Fitting a nanobody to PDI3 from Hexamita inflata

The site on the target, protein disulfide isomerase PDI3, mixes aromatic rings with charged side chains. A binder must cover the oily surfaces without crowding them or leaving charges stranded away from water.

Target sequence: MIALVVSFSQVLDVTNNLGQEIKKNKYILVNYCDTKNKFCNILKPKYDELAVQMESSQFVIAFIDCSLNKDSCKNNEVNNYPTLNLYISGKLVEEYNFGPKEVVDIKKWLQAWDGKEL

Starting nanobody: QVQLQESGGGLVQAGDSLRLSCAASGRTISRDSLGWFRQAPGKEREFVAGISGIVGVAHYADFVKGRFTISRDNVKNTVYLQMNSLKPEDTAVYYCAAARSYASGEANPKNAYWGQGTQVTVSS

This is the structural model for those sequences.
């Protein structure tokens, strides 16, 4: 039963094409996770809701399962999970640090980036 | 390497205000995410307030309820926590932190540089 829930997600799975999606999308938030990690599992329903609330925005809300693609996560220097990285025009601009991993907080942070570049 | 040193703690009465400071040395923290955490005896360290490094967005734990304000002074390489309307339940050691990674919304010492803490005690 658990496997069927994934089909309703607005979250883009970039496990096999992370680099391509970072280059393709002007604004993309990537959730680096391992699906066996407790904190990743706690974040998942909130991240799914964030994607719904951001559906009409320019931000693509994406995730990568690092257990299924360790090289992509290592190459992006991710050493703990979850890690939330914002990419704009193909460049990592900021990690989400020192804030609650709640929809309202992450959304506020993303909206402050709207229309900005490094 | 960055070193963080908190100051401004002390003993106050309920309803009082305190301003905590956290001075950074070793490198500039103007682009770092910065945070304040606290730990009361017998409890886990908990998030109080944070400010993002680039866009300067502030976040607060629910228990803050508008009483605390985080700010940064990049010229002085310092982060502040203004604490108003203090309550006895705010009694704790307050730690400042700097990093670009925040793994869980809980304190995670692997992903941050931490100060040594400053004691805040609020009497009724």
């Amino acid at each position: 039963m658990i496997a069927l829930v994934v089909s309703f997600s607005q979250v883009l799975d970039v496990t096999n094409n992370l680099g391509q999606e970072i280059k393709k999308n002007k604004y993309i938030l990537v959730n680096y996770c391992d699906t066996k990690n407790k904190f990743c599992n706690i974040l998942k329903p909130k991240y799914d809701e964030l994607a719904v609330q951001m559906e009409s925005s320019q931000f693509v809300i994406a995730f990568i399962d690092c257990s299924l693609n360790k090289d992509s996560c290592k190459n992006n220097e991710v050493n703990n999970y979850p890690t939330l990285n914002l990419y704009i025009s193909g460049k990592l601009v900021e990690e989400y640090n020192f804030g609650p991993k709640e929809v309202v907080d992450i959304k506020k942070w993303l909206q402050a980036w709207d229309g900005k570049e490094l | 390497q960055v070193q963080l040193q908190e100051s401004g703690g002390g003993l106050v009465q309920a309803g009082d205000s305190l301003r905590l400071s956290c001075a950074a040395s070793g490198r500039t923290i103007s682009r770092d995410s910065l945070g304040w955490f606290r730990q009361a005896p017998g409890k886990e360290r908990e998030f109080v307030a944070g400010i993002s490094g680039i866009v300067g967005v502030a976040h607060y734990a629910d228990f803050v309820k508008g009483r605390f304000t985080i700010s940064r002074d990049n010229v002085k390489n310092t982060v502040y926590l203004q604490m108003n309307s203090l309550k006895p339940e705010d009694t704790a050691v307050y730690y400042c932190a700097a990093a670009r990674s925040y793994a869980s919304g809980e304190a995670n010492p692997k992903n941050a540089y931490w100060g040594q803490g400053t004691q805040v005690t609020v009497s009724s």

Numbering runs sequentially along each chain, not by an antibody scheme. Every structure and every change in binding here is predicted, not measured.

At the start, the binder's CDR2 loop lies along target Glu94 and a helix running from Asp105 to Trp113, while its framework, CDR1 and CDR3 surround target Phe98. Each step is compared with the parent sequence, the best design so far. Replaced residues are always the binder's, and the residues they touch are the target's.

Q: Ser33 in CDR1 lies against Asn97 and Phe98, and Ala97 in CDR3 against Phe98. What do Ser33 to Tyr and Ala97 to Trp do to the strength of the complex?

A: They are predicted to weaken it greatly. No reliable binding arrangement emerges, so the new contacts are unknown. The rings may be too large for the space around target Phe98.

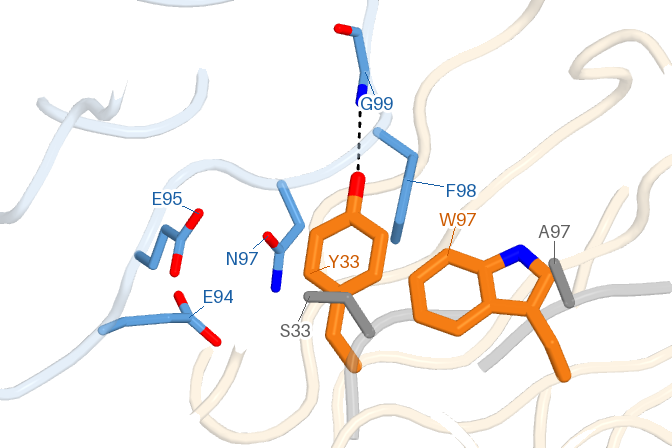
Ser33 to Tyr and Ala97 to Trp near target Asn97 and Phe98, with old side chains gray, new ones orange and target residues blue. These views use one predicted model apiece and draw its polar contacts as dashes; the text counts only contacts that most of the models share.

Q: In CDR3, Ala99 rests on Phe98 and Tyr102 has no lasting contact. How do Ala99 to Lys and Tyr102 to Ala affect the thermodynamic favourability of binding?

A: It is predicted to go up, and this design becomes the parent sequence. Lys99 forms a salt bridge with Glu95 and lies along Asn97 and Phe98. Ala102 grazes Leu92, and binder Ser33 leaves Asn97. Lysine plausibly suits this spot because its hydrocarbon stem covers the ring while its charged tip reaches the acid, though the replacements are not tested apart.

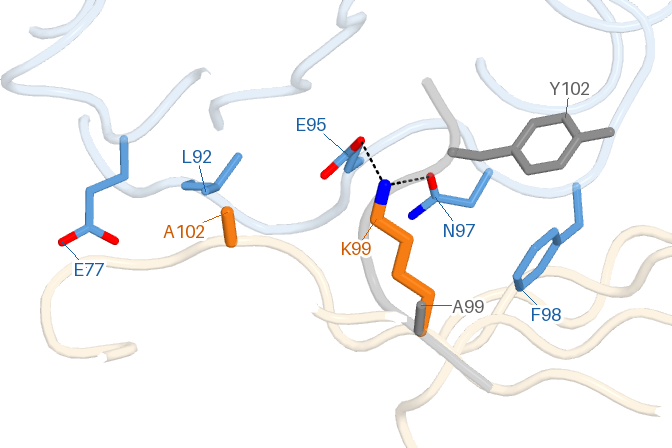
Ala99 to Lys and Tyr102 to Ala near target Leu92, Glu95 and Phe98, with the old binder overlaid on the new pose.

Q: Val57 in CDR2 sits against Lys108 and Trp109. In CDR3, Gly105 brushes Glu77 and Pro109 has no regular partner. Would Val57 to Phe, Gly105 to Ser and Pro109 to Asn compromise the binder's hold?

A: Yes, severely, in the prediction. Phe57 additionally reaches target Ala112, while Ser105 and Asn109 stay unengaged. Hydrogen bonds vanish from the binder's Ala58 backbone to Lys108 and from its His59 to target Asp105, suggesting that the ring pushes CDR2 out of position.

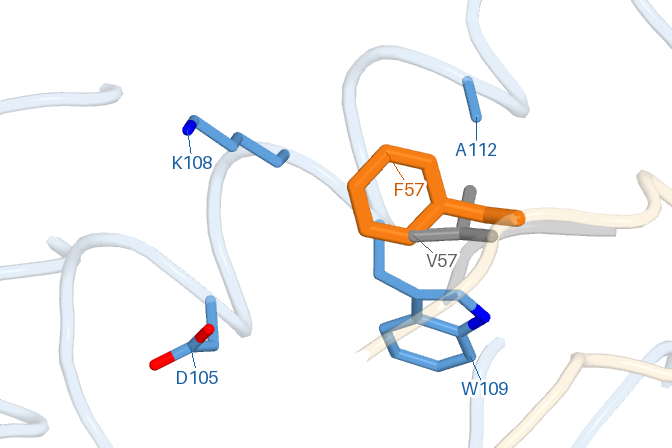
Val57 to Phe beside target Asp105, Lys108, Trp109 and Ala112.

Q: Neither Ser104 nor Glu106 in CDR3 keeps hold of the target. Do Ser104 to Asp and Glu106 to Asp undermine what the parent sequence does well?

A: No, the variant is predicted to keep pace, and the parent stays. Asp104 remains free, Asp106 skims Glu77, and binder Ala102 meets Glu94. This stretch probably faces mostly water.

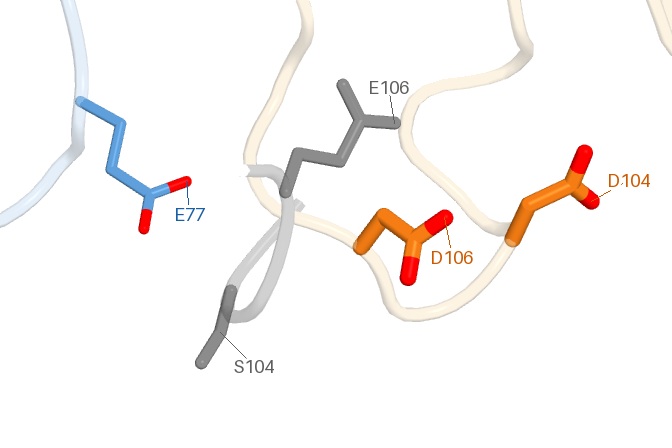
Ser104 to Asp and Glu106 to Asp, with target Glu77.

Q: Ala103 in CDR3 just reaches Leu92, and Glu106 is unengaged. What do Ala103 to Ile and Glu106 to Asp do to the strength of the complex?

A: Nothing notable is predicted, so neither is kept. Ile103 only grazes Leu92 and Leu118, and Asp106 finds no partner. Such glancing contact probably buries little oily surface.

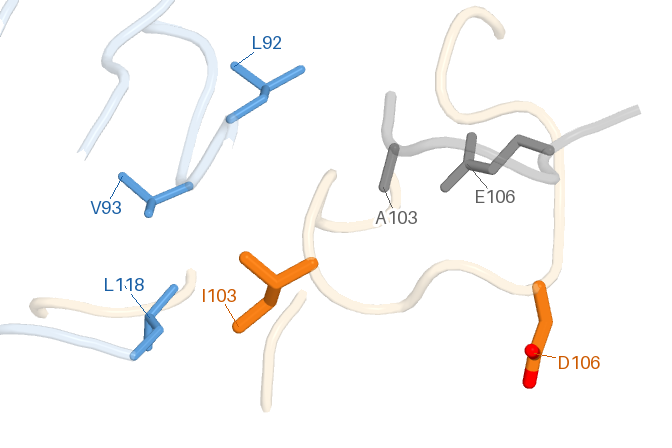
Ala103 to Ile and Glu106 to Asp, with target Leu92, Val93 and Leu118 and the old binder overlaid on the new pose.

Q: Arg31 in CDR1 brushes Leu118, and Lys99 pairs with Glu95 while covering Asn97 and Phe98. How do Arg31 to Gly and Lys99 to Thr affect the favourability of binding?

A: It goes down in the model. Gly31 loses touch with the target. Thr99 still meets Asn97 and Phe98 but cannot form the salt bridge, the likelier source of the loss.

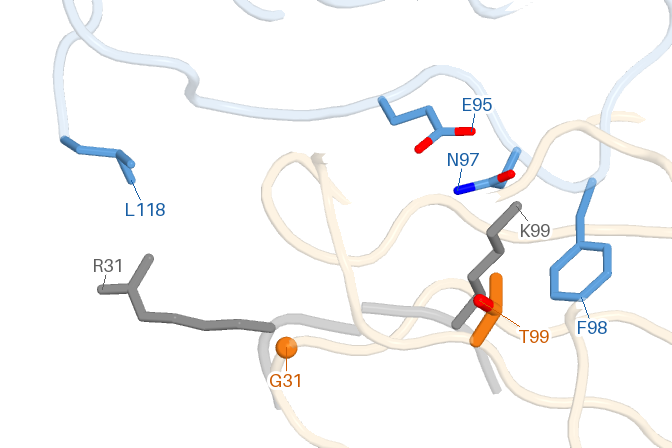
Arg31 to Gly and Lys99 to Thr, with target Glu95, Asn97, Phe98 and Leu118.

Q: Val57 meets Lys108 and Trp109, the Ala58 backbone hydrogen-bonds to Lys108, and Lys99 pairs with Glu95. Would Val57 to Ile, Ala58 to Thr and Lys99 to Ala compromise the hold?

A: Yes, a much looser hold is expected. Ile57 trades Trp109 for target Ala112, Thr58 preserves the backbone bond, and Ala99 retains only Phe98. Binder Ala103 picks up Leu118. The lost salt bridge and the shift away from tryptophan may both contribute.

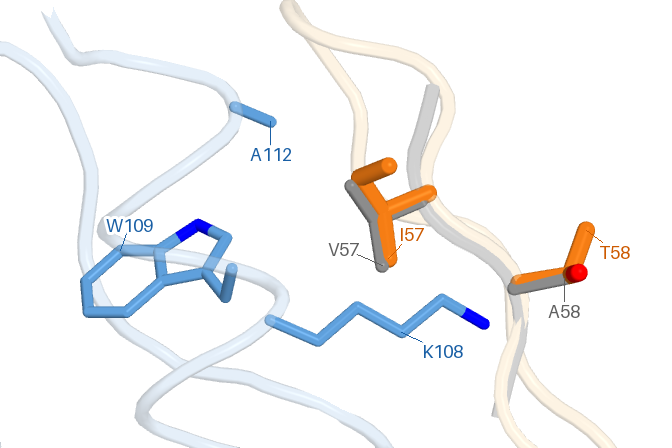
Val57 to Ile and Ala58 to Thr beside target Lys108, Trp109 and Ala112.

Q: Arg31, Ala98 in CDR3 and Gly105 lightly touch Leu118, Phe98 and Glu77, respectively. Do Arg31 to Lys, Ala98 to Glu and Gly105 to Leu undermine the parent sequence?

A: Yes, predicted binding falls sharply. Lys31 and Leu105 make no lasting contact, Glu98 only skims Phe98, and binder Ile54 stops nestling against Glu94. An acid beside the aromatic ring may be costly, but the contacts do not explain so large a drop.

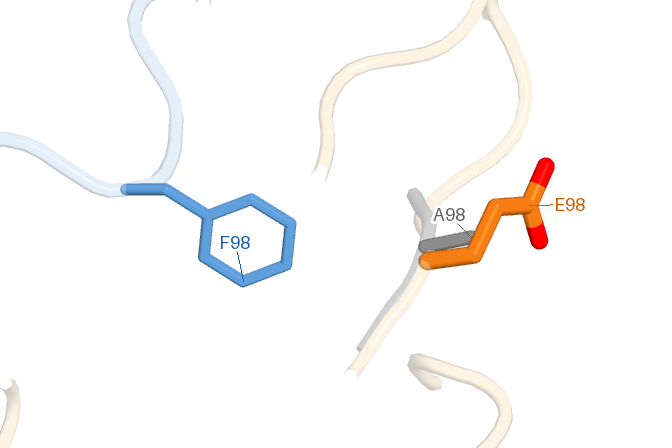
Ala98 to Glu beside target Phe98.

Q: Ser104 is unengaged and Gly105 brushes Glu77. What do Ser104 to Gly and Gly105 to His do to the strength of the complex?

A: The computed strength hardly moves, and the parent stays. Gly104 grazes Leu118 and His105 has no stable partner, again suggesting a peripheral stretch of loop.

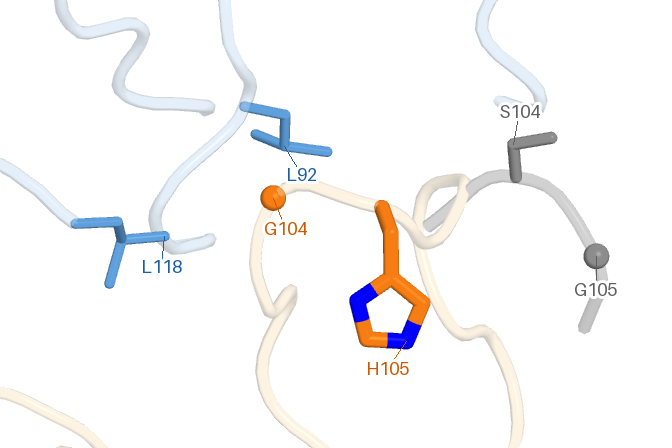
Ser104 to Gly and Gly105 to His, with target Leu92 and Leu118 and the old binder overlaid on the new pose.

Q: In CDR2, Gly50 skims Phe98, while His59 lies against Tyr96, Gly99 and Pro100 and hydrogen-bonds to Asp105. Pro109 is unengaged. How do Gly50 to Tyr, His59 to Tyr and Pro109 to Thr affect the favourability of binding?

A: It is predicted to drop steeply. Tyr50 presses on Asn97, Phe98 and Gly99. Tyr59 gives up Gly99 and bonds to the backbone of Asp105, while Thr109 stays free. Binder Ala103 gains Leu118, but Ser33 loses Phe98 and Val57 loses Trp109, so the added bulk probably disturbs the surrounding fit.

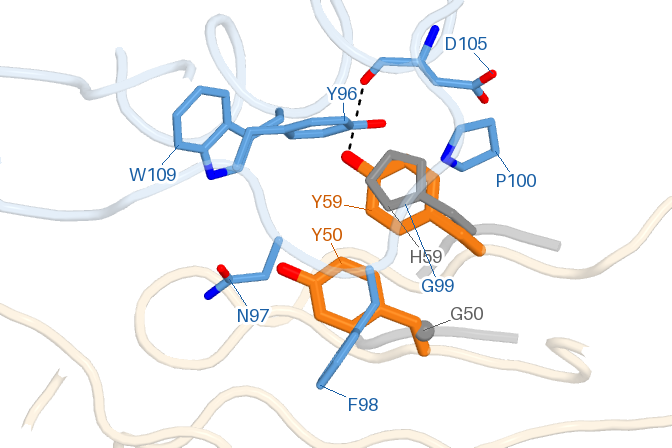
Gly50 to Tyr and His59 to Tyr near target Tyr96, Phe98, Pro100 and Asp105.

Q: Ser33 rests on Phe98, Ala102 grazes Leu92 and Gly105 brushes Glu77. Would Ser33 to Arg, Ala102 to Lys and Gly105 to Asp compromise the hold?

A: Yes, the modelled hold loosens. Arg33 forms a salt bridge with Glu94, bonds to the Asn97 backbone and covers Tyr96 through Phe98. Lys102 meets Leu92 and pairs with Glu95, while the new Asp105 is unengaged. Binder Ser52 gains a hydrogen bond to Glu94, but Ile54 loses Glu94, backbone bond included, and Val57 loses Trp109. The new charge pairs seem not to repay the disturbance to CDR2.

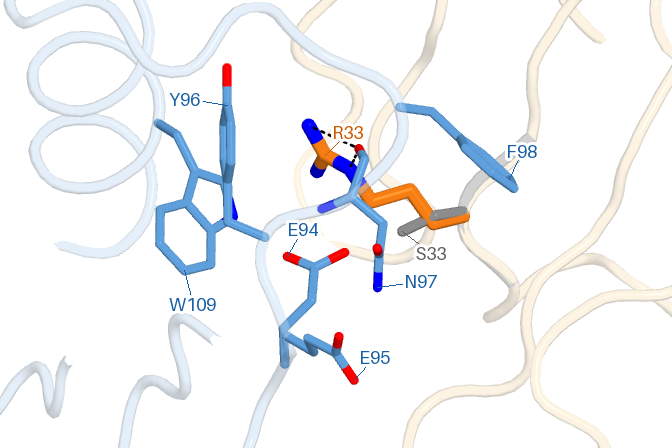
Ser33 to Arg beside target Glu94, Tyr96, Asn97 and Phe98.

Q: Leu34 and Gly35 in CDR1 both skim Phe98, and Ser104 is free. Do Leu34 to Val, Gly35 to Tyr and Ser104 to Asn undermine the parent sequence?

A: Yes, heavily, by prediction. Tyr35 hydrogen-bonds to Asn97 and leans on Phe98, while Val34 and Asn104 have no lasting contacts. Binder Ser52 gains Glu94 and, like His59, now touches Phe98. However, Phe37 loses Phe98, Val57 loses Trp109 and His59 loses Pro100. Tyrosine probably intrudes on space the target's ring needs.

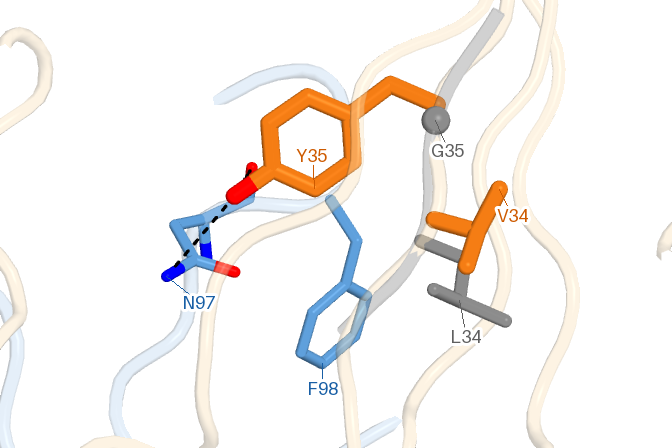
Leu34 to Val and Gly35 to Tyr beside target Asn97 and Phe98.

Q: Gly53 in CDR2 hydrogen-bonds to Glu94 through its backbone, and Pro109 is free. What do Gly53 to Glu and Pro109 to Gly do to the strength of the complex?

A: Little change is predicted, and neither is kept. Glu53 lies against Glu94, bringing like charges together, and Gly109 stays free. The backbone bond from position 53 disappears, but a new one from binder Val55 to Glu94 may compensate.

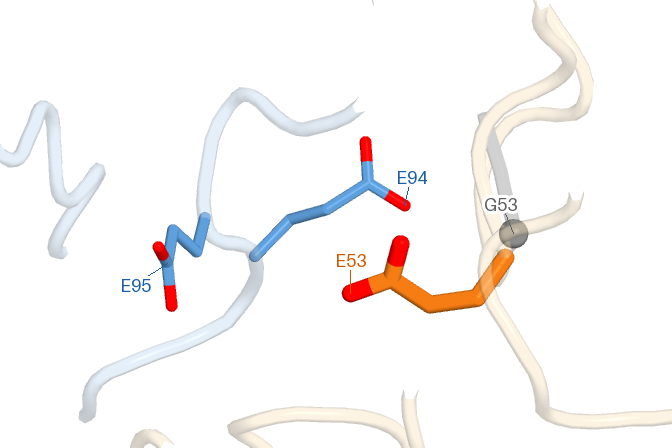
Gly53 to Glu beside target Glu94 and Glu95.

Q: Lys99 pairs with Glu95 and covers Asn97 and Phe98, while Ser104 is unengaged. How do Lys99 to Glu and Ser104 to Asn affect the favourability of binding?

A: It is expected to go down. Glu99 keeps Phe98 and hydrogen-bonds to Asn97, but sets a negative charge near Glu95. Asn104 remains free, so repulsion in place of attraction is the likely cause.

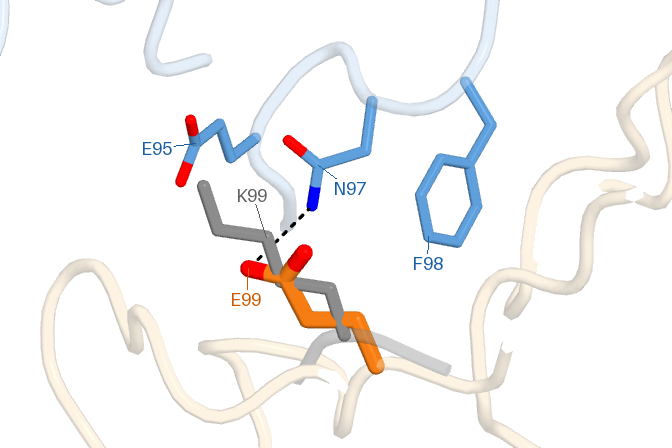
Lys99 to Glu beside target Glu95, Asn97 and Phe98.

Q: The Ala58 backbone bonds to Lys108, while Lys110 and Ala112 in CDR3 have no persistent contact in the parent sequence. Would Ala58 to Thr, Lys110 to Arg and Ala112 to Ile compromise the hold?

A: Unlikely; the hold is predicted to tighten, and this design becomes the parent sequence. Thr58 keeps the backbone bond, Arg110 forms a salt bridge with Glu95, and Ile112 settles against Phe98. Arginine's broad charged tip and isoleucine's oily branch plausibly suit these partners, though no single replacement can be credited.

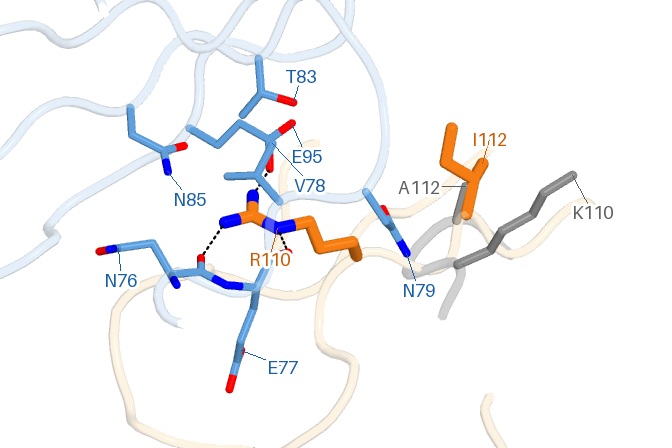
Lys110 to Arg and Ala112 to Ile, with target Glu77, Asn85 and Glu95 and the old binder overlaid on the new pose.

Q: Ser33 rests on Phe98, Ala102 lies against Leu92, and Arg110 pairs with Glu95. Do Ser33 to Phe, Ala102 to Met and Arg110 to Lys undermine the parent sequence?

A: Yes, the predicted loss is large. Phe33 spreads over Glu94, Glu95, Asn97 and Phe98, Met102 keeps Leu92, and Lys110 keeps the salt bridge. Binder Ile54 no longer nestles against Glu94. Crowding at position 33 is a plausible cause, since the steps with Tyr and Arg there also fare poorly.

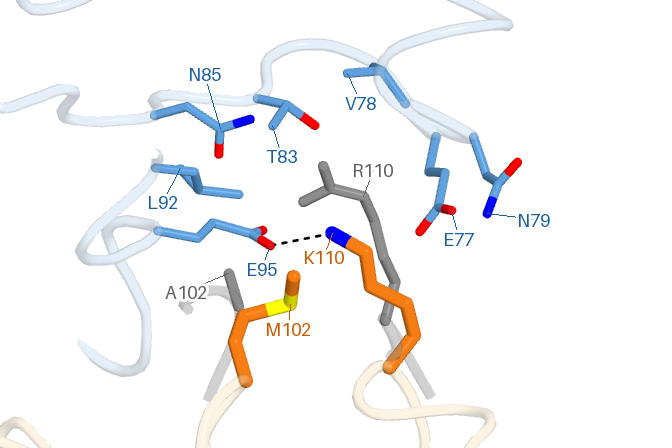
Ala102 to Met and Arg110 to Lys near target Leu92 and Glu95.

The best design overall carries Ala58 to Thr, Ala99 to Lys, Tyr102 to Ala, Lys110 to Arg and Ala112 to Ile. It is predicted to bind far better than the start, with a confidently modelled interface.

Final sequence: QVQLQESGGGLVQAGDSLRLSCAASGRTISRDSLGWFRQAPGKEREFVAGISGIVGVTHYADFVKGRFTISRDNVKNTVYLQMNSLKPEDTAVYYCAAKRSAASGEANPRNIYWGQGTQVTVSS

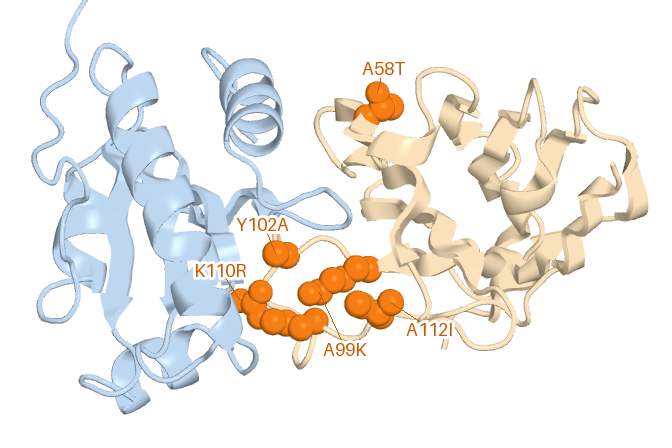
The whole final complex, with the target pale blue, the binder pale orange and side chains that differ from the start as orange spheres.

The predictions favor a close hydrophobic enclosure for target Phe98, built from binder Phe37, Phe47, Ile112 and the stem of Lys99, with small residues at 33, 35, 50 and 97. They favor positive side chains at binder 99 and 110, facing target Glu95. In CDR2, they favor backbone hydrogen bonds to target Glu94 and Lys108, compact oily side chains at 54, 55 and 57 along the target's helix, and His59 bonded to target Asp105. Binder positions 103 to 106 accept several replacements without gain.

What the predictions suggest avoiding is extra aromatic bulk around target Phe98, enlarging binder Val57, removing or reversing the charge at binder 99, and new contacts that come at the expense of CDR2's fit.